The target was hypoxanthine phosphoribosyltransferase, and the binder was a 72-residue minibinder.

Target sequence: MNNDIAKVLISEEQLQAKVAELGAQISRDYEGKDLLLVSILKGSVVFMADLMRAITEPCSIDFMVVSSYGGANTTSTGLVKIVKDLDQDLSGKDVLIVEDILDTGVTLSHLVPMLKLRRPNSVRLCTILSKPSRRKVDIEPDYCGFEVPDEFVVGYGLDYDEKYRNLPYVGVLKPEVYSK

Starting binder sequence: GMSEEEKKKRRKELIKIAEEYIEEAKKYMPQIEEIYELLKIWLAQFKTVEELEDYVEYLKQILEILKRVAAQ

In silico complex, binder last:
Amino acid sequence: MNNDIAKVLISEEQLQAKVAELGAQISRDYEGKDLLLVSILKGSVVFMADLMRAITEPCSIDFMVVSSYGGANTTSTGLVKIVKDLDQDLSGKDVLIVEDILDTGVTLSHLVPMLKLRRPNSVRLCTILSKPSRRKVDIEPDYCGFEVPDEFVVGYGLDYDEKYRNLPYVGVLKPEVYSK
Amino acid sequence: GMSEEEKKKRRKELIKIAEEYIEEAKKYMPQIEEIYELLKIWLAQFKTVEELEDYVEYLKQILEILKRVAAQ
């Protein structure tokens, strides 16, 4: 609901323009390559859908579902458990990971080796959002839409408690919604 | 819950299991020494029983992936 949003950080129009720009860059860089877009559900679903339609080279898509290990004091490790794995063989493919946001990077730092073991030709990272202030590991996107401040962002697939994913923009959630 | 002595014993056991899985994984990835070194570095970083149990499960997934790739 828009009433829960303190401010709009990135408008729908800004997102559309950036996705077109990223799609064009990726199309040029991957011309003639066997491009496979890989996303982790669910947050990336909106960005992946828009990005793949902005890519003019042949490409395939695939998805993973991952979870963390451990319980309520969930792991400081960021290790990933694969709940639903990729359907496709990655051998020789040029893999582009498509994510909604890169903040700490810890989860991706554990996932990337698991993909590399499958002998792809390359593994690169595309994110629509980045929070560099939150980074805990030496990982950066090869393609990045927007850097955002250390605020609670929702929309364009990003959620709070499974809400707000359908907002067509990226907004800052009001503190009273997530802080009690 | 586990006593502190039981936790210490369990940690030693889990570290040994993780080391064995890492060495087994190396058999399947002679060309990926970079990842082997990362697995050893991460083992040194995980301290609690809970962290080490999670890491052992992660290593099992690594082995499953490697065995699948080798069978292709």
């Amino acid at each position: 609901m828009n009433n829960d949003i303190a401010k709009v950080l990135i408008s729908e129009e800004q997102l559309q323009a950036k996705v077109a720009e990223l799609g064009a860059q990726i199309s040029r860089d991957y011309e003639g390559k066997d491009l496979l877009l890989v996303s982790i559900l669910k947050g990336s679903v909106v960005f992946m859908a828009d990005l793949m339609r902005a890519i003019t080279e042949p490409c395939s898509i695939d998805f993973m579902v991952v979870s963390s290990y451990g319980g309520a004091n969930t792991t400081s490790t960021g290790l990933v458990k694969i709940v639903k794995d990729l359907d496709q063989d990655l051998s020789g493919k040029d893999v582009l990971i498509v994510e909604d946001i890169l903040d700490t990077g810890v989860t991706l730092s554990h996932l990337v080796p698991m993909l590399k073991l499958r002998r792809p030709n390359s593994v690169r990272l595309c994110t629509i959002l980045s929070k560099p202030s939150r980074r805990k590991v030496d990982i950066e996107p090869d393609y990045c839409g927007f850097e955002v401040p250390d605020e609670f962002v929702v929309g364009y697939g990003l959620d709070y408690d499974e809400k707000y994913r359908n907002l067509p923009y990226v907004g800052v959630l009001k503190p009273e919604v997530y802080s009690k | 819950g586990m006593s502190e002595e039981e936790k210490k014993k369990r940690r030693k056991e889990l570290i040994k299991i993780a080391e064995e899985y890492i060495e087994e994984a190396k058999k399947y990835m002679p060309q990926i020494e970079e990842i082997y070194e990362l697995l050893k570095i991460w083992l040194a970083q995980f301290k609690t029983v809970e962290e080490l149990e999670d890491y052992v499960e992660y290593l099992k997934q690594i082995l499953e992936i490697l065995k699948r790739v080798a069978a292709q």

The structures and binding effects reported here were all computed from structure-based predictions, and none was measured.

Trial 1 tested Gln31→Glu. Gln31 sat in a binder loop and only brushed the target's Arg119. Following Gln31→Glu, the complex with the target was predicted to be more stable, and the mutation was kept. Glu31 formed a salt bridge with Arg119, and the binder's Met29 also came to rest on that arginine, while Ile32 lost its contact with the target's Leu117. Attraction between opposite charges probably accounted for the gain.

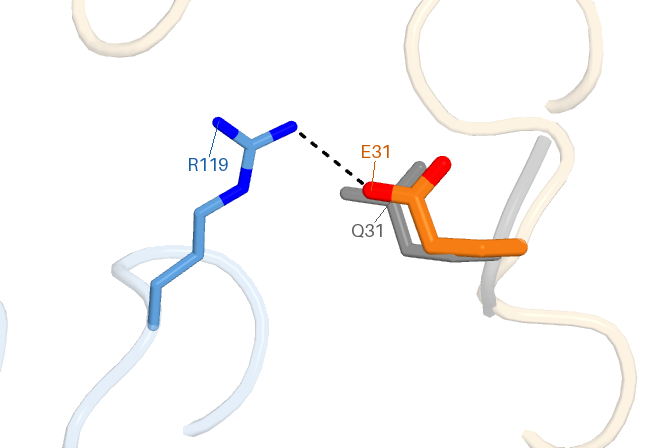
Close-up of Gln31→Glu, with the old side chain in gray, the new one in orange and the target's Arg119 in blue. Each close-up shows one of several predicted models, with close polar atoms joined by dashes; the text counts only contacts that most of the models share.

Trial 2 combined Leu38→Met and Ile62→Arg. Leu38, in the second helix, had made slight contact with the target's Pro113; Ile62, in the third, had rested on Met114 and Leu117. The binder carrying both mutations was predicted to underperform the working design in binding the target by a wide margin, and neither was kept. The modelled pose was too uncertain for new contacts to be read. A charged arginine probably suited the nonpolar surface at Met114 and Leu117 poorly, but the share due to Met38 was not separated.

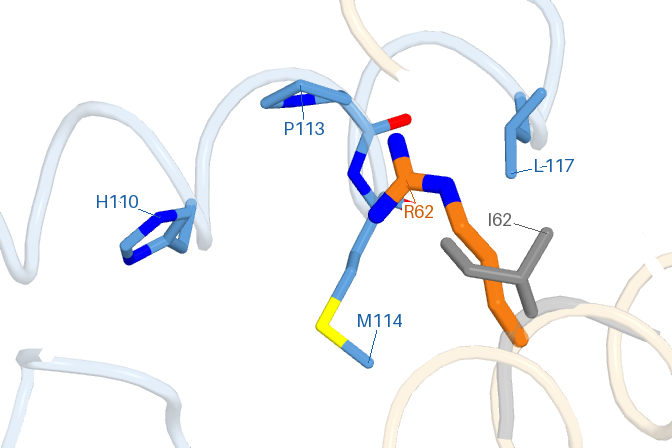
Close-up of Ile62→Arg, with the variant laid onto the earlier design's pose, near target residues His110, Pro113, Met114 and Leu117.

Trial 3 paired Arg11→Lys with Ile32→Phe. Arg11, in the first helix, had no steady contact with the target, and Ile32, in the loop beside Glu31, made only slight contact with Leu117. It seemed from the predictions that the double variant bound the target more strongly than the working design, and both mutations were carried forward. Lys11 still had no steady contact. Phe32 lay across the target's Lys116, Leu117 and Arg119, while Met29 lost its hold on Leu117. The larger aromatic side chain plausibly helped by covering more surface, although the two changes were not tested apart.

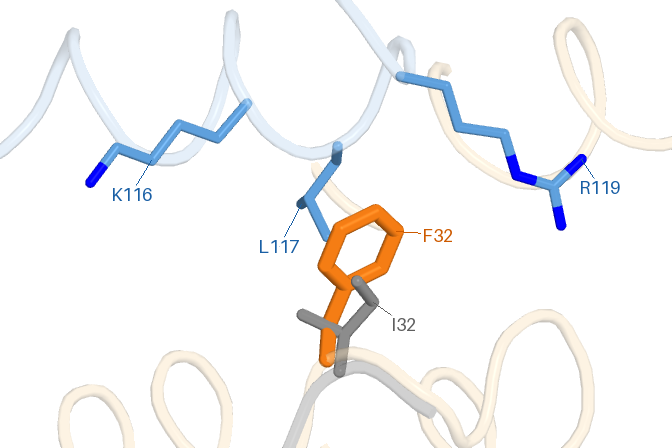
Close-up of Ile32→Phe, with target residues Lys116, Leu117 and Arg119.

Trial 4 joined Met29→Leu and Leu39→Phe. Met29, in the loop, had rested on the target's Arg119; Leu39, in the second helix, had no steady contact. The predicted effect of Met29→Leu with Leu39→Phe on binding to the target was favorable, and both entered the working design. Leu29 touched Leu117 and Arg119 only lightly, whereas Phe39 reached Pro113. The new nonpolar contact at Pro113 may have contributed, but the pair could not be divided.

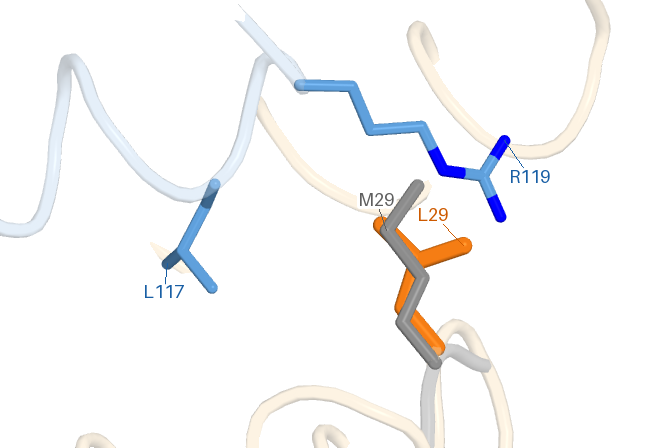
Close-up of Met29→Leu, with target residues Leu117 and Arg119.

Trial 5 combined Phe32→His and Ile65→Leu. Phe32 had covered Lys116, Leu117 and Arg119, while Ile65, in the third helix, had sat against Met114 and Arg118. The consequence of this pair for predicted binding was a large worsening, so the working design was unchanged. His32 kept only Leu117, while Leu65 held both of its predecessor's contacts. Histidine is smaller and more polar than phenylalanine, which may explain the lost coverage, though Leu65 could not be cleared of blame.

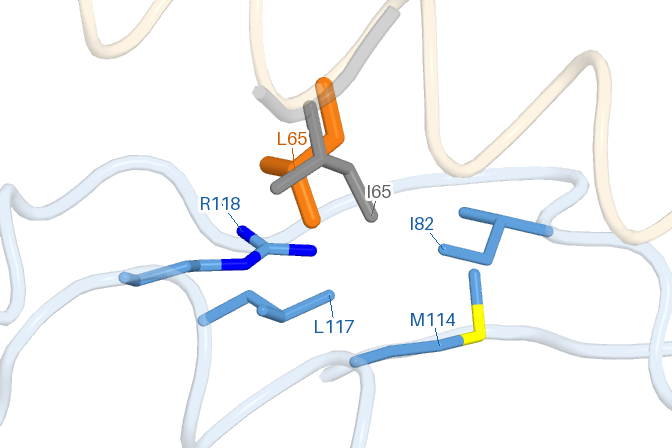
Close-up of Ile65→Leu, with target residues Ile82, Met114, Leu117 and Arg118.

Trial 6 made the single change Tyr55→Phe. Tyr55, in the third helix, lay against the target's Leu79. The predicted binding outcome for Tyr55→Phe, with the working design as the point of comparison, was a loss, and tyrosine stayed. Phe55 made the same contact with Leu79, so the contacts did not explain the result. The mutation removed only a hydroxyl group, which suggested that this polar group mattered in some way the contacts did not show.

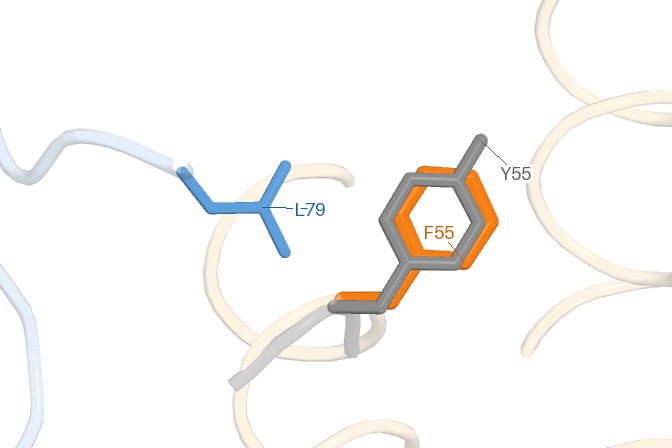
Close-up of Tyr55→Phe, with target residue Leu79.

Trial 7 brought together Tyr58→Pro and Leu66→Val, both in the third helix. Tyr58 had contacted Leu79, His110 and Met114, and its side chain had hydrogen-bonded to the backbone of His110; Leu66 had touched Leu117. Following these two mutations, the complex with the target was predicted to be much less stable, and both were dropped. Pro58 touched Tyr69, Leu79 and Val80 instead, and Val66 kept Leu117. Nearby, Gln61 gained Ile82 but lost its hydrogen bonds to Tyr69 and to the backbone of Val80, and Phe46 lost Leu79. Proline's side chain cannot hydrogen-bond as tyrosine's does, a likely part of the loss, although Val66 was not tested alone.

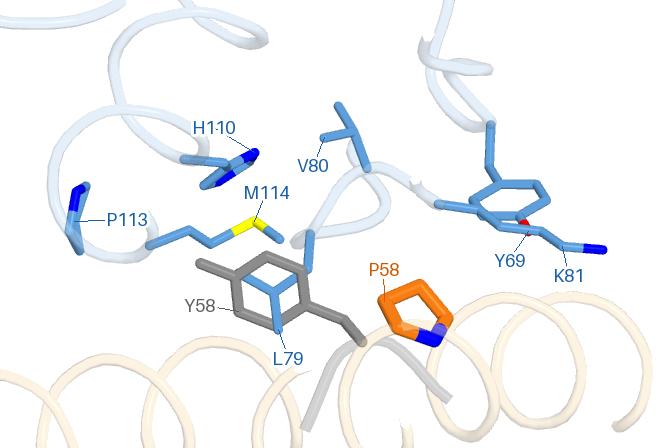
Close-up of Tyr58→Pro, with target residues Tyr69, Leu79, Val80, Lys81, His110, Pro113 and Met114.

Trial 8 tested Glu51→Asp with Ile65→Met. Glu51, in the third helix, had rested on the target's Thr77, and Ile65 on Met114 and Arg118. The binder carrying both was predicted to fall far short of the working design in binding the target, which was left as it stood. Asp51 still met Thr77, but Met65 exchanged Met114 for Leu117 while keeping Arg118. Gln61 gained Ile82 and lost its hydrogen bond to Tyr69. That lost polar contact may have contributed, but neither mutation could be singled out.

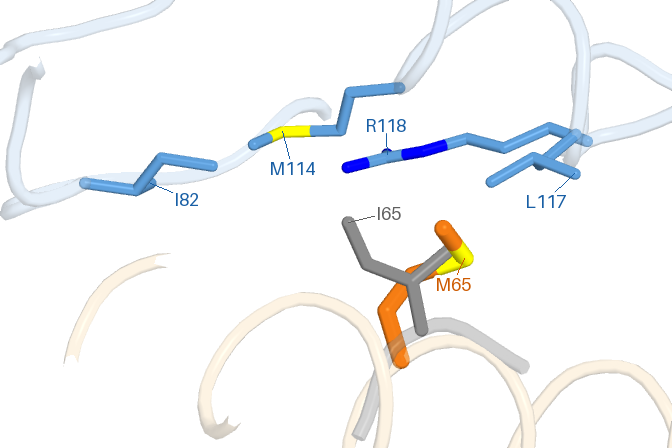
Close-up of Ile65→Met, with target residues Ile82, Met114, Leu117 and Arg118.

Trial 9 combined Ile65→Leu and Val69→Asn. Ile65 had sat against Met114 and Arg118, and Val69, one turn further along the helix, against Arg118. It seemed from the predictions that this variant bound the target far less strongly than the working design, and neither mutation was adopted. Leu65 only grazed Ile82, Asp85, Met114 and Arg118, and Asn69 had no steady contact. Leu29 gained Leu117 and Arg119, and Gln61 gained Ile82, but Ile62 and Leu66 both lost Leu117; Arg68 moved away from the like-charged Arg118. Asparagine's polarity may have suited this site less well than valine's nonpolar side chain, but the pair left that unresolved.

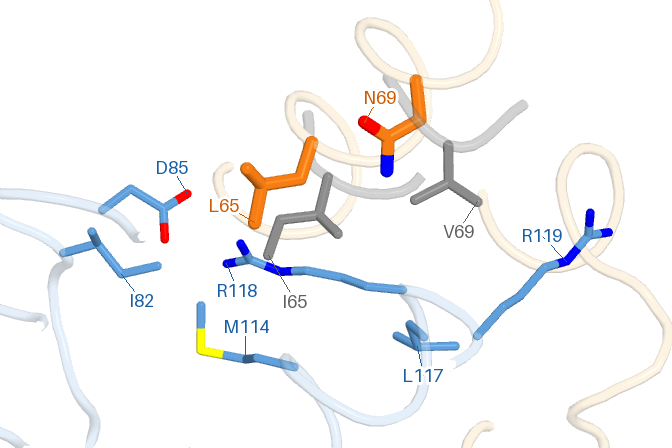
Close-up of Ile65→Leu and Val69→Asn, with target residues Ile82, Asp85, Met114, Leu117, Arg118 and Arg119.

Trial 10 paired Glu31→Asp with Tyr36→Phe. Glu31 had held its salt bridge with the target's Arg119, and Tyr36, in the second helix, had grazed Leu117. The predicted effect of the pair on binding to the target was strongly unfavorable, and the working design stood. Asp31 preserved the salt bridge and Phe36 the light touch on Leu117, so the contacts did not account for so large a loss. Aspartate's shorter side chain and the hydroxyl missing from Phe36 both remained possible causes.

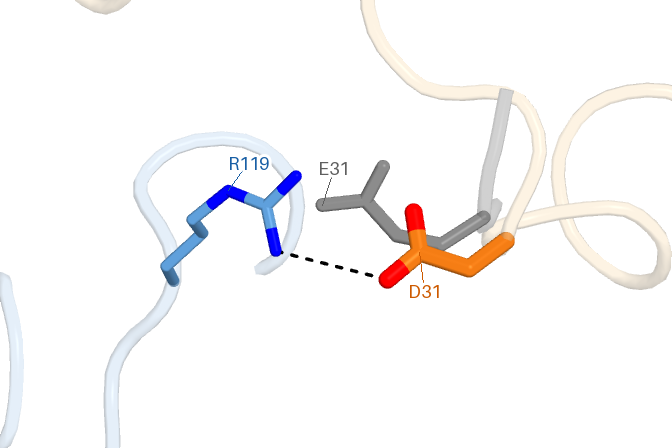
Close-up of Glu31→Asp, with target residue Arg119.

Trial 11 placed Glu31→Leu alongside Leu38→Arg. Glu31 had formed the salt bridge with Arg119, and Leu38 had made slight contact with Pro113. The consequence for predicted binding was again a large worsening, and neither change was kept. The pose was not modelled reliably enough to describe new contacts. Leucine cannot replace glutamate's charge opposite Arg119, a plausible source of trouble, but the arginine introduced at position 38 was an equally open possibility.

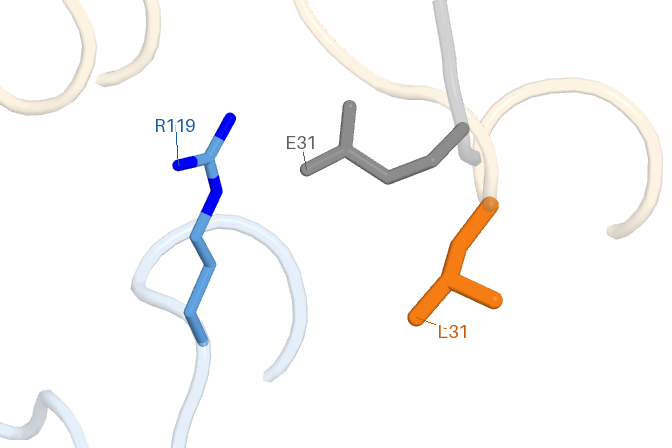
Close-up of Glu31→Leu, with target residue Arg119.

Trial 12 changed two acids in the third helix, Glu51→Asn and Asp54→Asn. Glu51 had rested on Thr77 and Asp54 on Tyr69. The predicted binding outcome for the pair, measured against the working design, was a loss, and both acids were retained. Asn51 and Asn54 made the same contacts as their predecessors, so the contacts offered no explanation. Loss of two negative charges was the plainest chemical difference, but its role was uncertain.

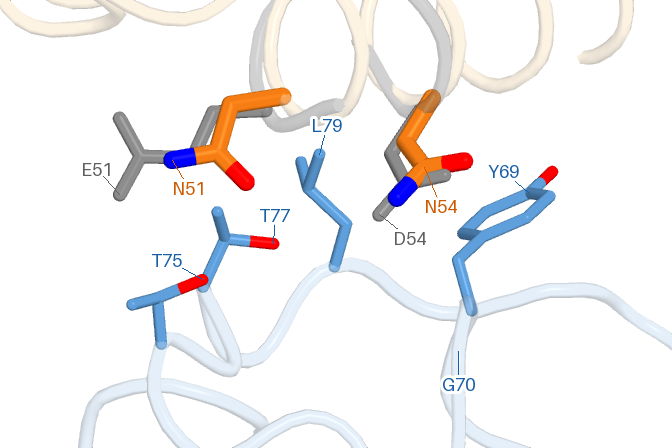
Close-up of Asp54→Asn and Glu51→Asn, with target residues Tyr69, Gly70, Thr75, Thr77 and Leu79.

Trial 13 altered neighboring loop residues with Glu31→Pro and Phe32→Tyr. Glu31 had paired with Arg119, and Phe32 had covered Lys116, Leu117 and Arg119. Following the two mutations, the complex with the target was predicted to be much less stable, and the loop was left unchanged. Pro31 had no steady contact, Tyr32 kept Lys116 and Arg119 but not Leu117, and Phe39 lost Pro113. The missing charge at position 31 probably contributed, though the effect of Tyr32 was not isolated.

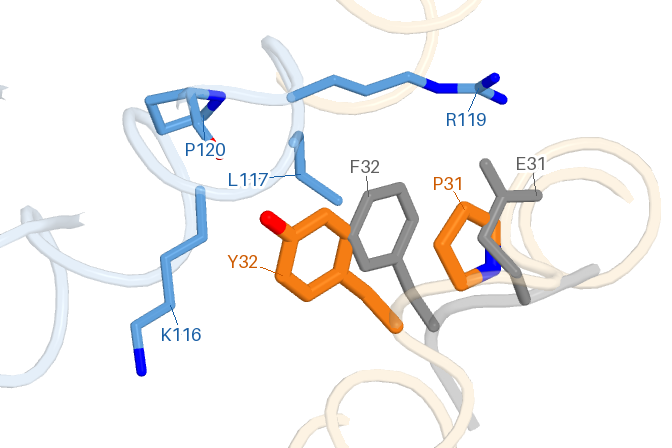
Close-up of Phe32→Tyr and Glu31→Pro, with target residues Lys116, Leu117, Arg119 and Pro120.

Trial 14 tested Phe46→Tyr alone. Phe46, in a loop, had rested on the target's Thr77 and Leu79. The binder carrying this mutation was predicted to match the working design closely in binding the target, and phenylalanine stayed. Tyr46 touched the same two residues. The shared aromatic ring probably sufficed for both contacts, with the added hydroxyl making little difference.

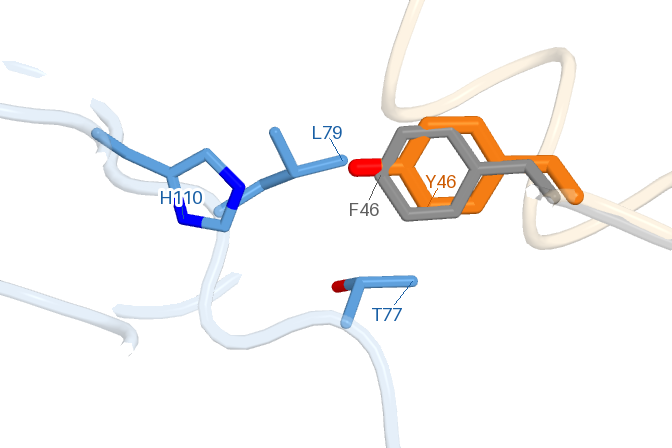
Close-up of Phe46→Tyr, with target residues Thr77, Leu79 and His110.

Trial 15 made the change Lys26→Arg in the first helix, where Lys26 had no steady contact with the target. It seemed from the predictions that the variant bound about as strongly as the working design, which was not altered. Arg26 had no steady contact either. The exchange preserved positive charge at a site away from the interface, consistent with the absence of any clear effect.

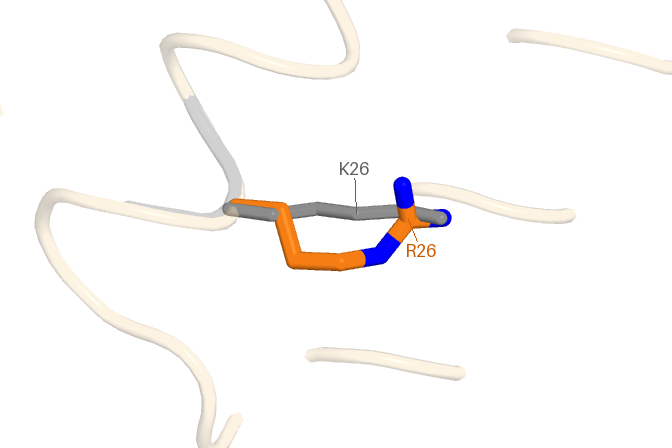
Close-up of Lys26→Arg, with no target residue close enough to be drawn.

Trial 16 tested Gln61→Met. In the third helix, the side chain of Gln61 had hydrogen-bonded to Tyr69 and to the backbone of Val80 and Ile82, while also touching Lys81 and Met114. The predicted effect of Gln61→Met on binding to the target was unfavorable, and glutamine was retained. Met61 rested on Lys81, Ile82 and Met114 but made none of the hydrogen bonds. Phe39 also lost Pro113, and Tyr58 lost its packing against His110. Methionine's inability to replace glutamine's hydrogen bonds was the likely reason.

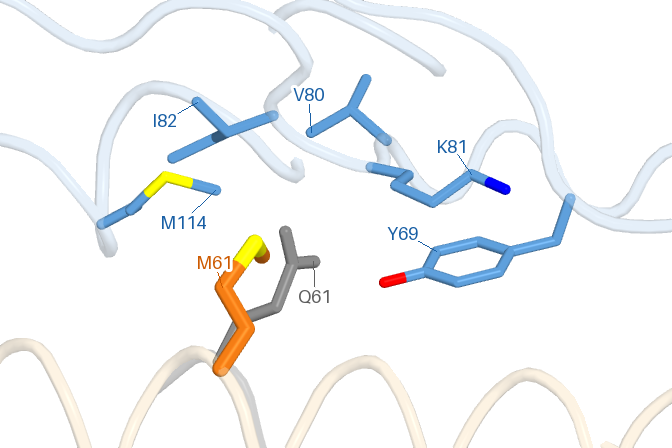
Close-up of Gln61→Met, with target residues Tyr69, Val80, Lys81, Ile82 and Met114.

Trial 17 combined Phe46→Tyr with Leu66→Ala. Phe46 had lain on Thr77 and Leu79, and Leu66 on Leu117. The consequence for predicted binding was an improvement, and both mutations joined the working design. Tyr46 kept both contacts, while Ala66 had no steady contact. Leu29 now reached Leu117, and Tyr58 added Val80. Because Phe46→Tyr alone had made no clear difference, the gain probably depended on the smaller Ala66, perhaps by leaving room for Leu29, although a joint effect remained possible.

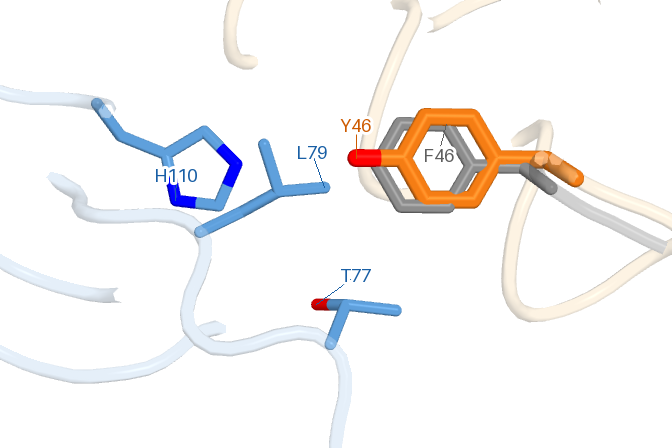
Close-up of Phe46→Tyr, with target residues Thr77, Leu79 and His110.

Trial 18 tested Lys26→Arg in the updated working design, where Lys26 still had no steady contact with the target. The predicted binding outcome, with the working design as the point of comparison, was a wash, and lysine remained. Arg26 also lacked a steady contact, as expected for a like-charged exchange away from the interface.

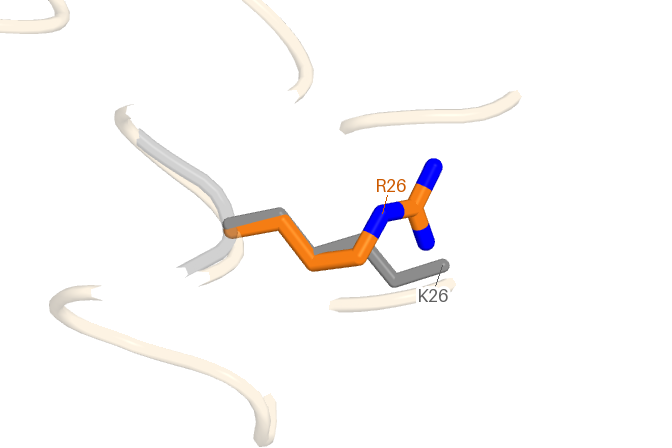
Close-up of Lys26→Arg, with no target residue close enough to be drawn.

The best design overall was therefore the one that emerged from trial 17, predicted to bind far better than the starting binder.

Final binder sequence: GMSEEEKKKRKKELIKIAEEYIEEAKKYLPEFEEIYELFKIWLAQYKTVEELEDYVEYLKQILEIAKRVAAQ

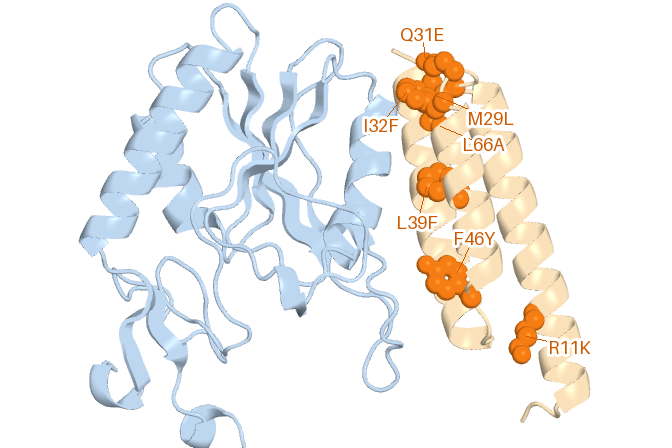
The whole final complex, with the target in pale blue, the binder in pale orange and the side chains that differ from the start shown as orange spheres.

Taken together, the predictions favored a binder that met two kinds of surface on this target. Around Pro113, Met114 and Leu117 they favored nonpolar side chains: Ile35, Phe39, Ile62 and Ile65 all made contacts there, and Phe32 extended the cover to Lys116 and Arg119. Histidine or tyrosine at position 32, and leucine or methionine at 65, appeared only in losing pairs, so the preference for Phe32 and Ile65 was suggestive, not proven. Arginine at position 62 was best avoided, with the same reservation. At position 66, small alanine looked better than leucine.

Beside this patch, an acid at position 31 suited Arg119. Glutamate improved on glutamine in a single change; aspartate, leucine and proline were tried only in losing pairs, and aspartate's retained salt bridge showed that the contact alone did not guarantee a good prediction.

Toward Tyr69, Thr77, Leu79 and the strand at Val80 to Ile82, polar detail mattered more. Gln61 was favored for its hydrogen bonds, and Tyr55 over phenylalanine, both on the evidence of single changes. Tyr58, with its hydrogen bond to the backbone of His110, was worth keeping, and so, more tentatively, were the acids at 51 and 54. Position 46 accepted either phenylalanine or tyrosine. Lys26, away from the interface, could become arginine without clear effect. The main things to avoid were loss of the hydrogen bonds at 58 and 61, loss of the negative charge at 31, and charge placed against the nonpolar patch.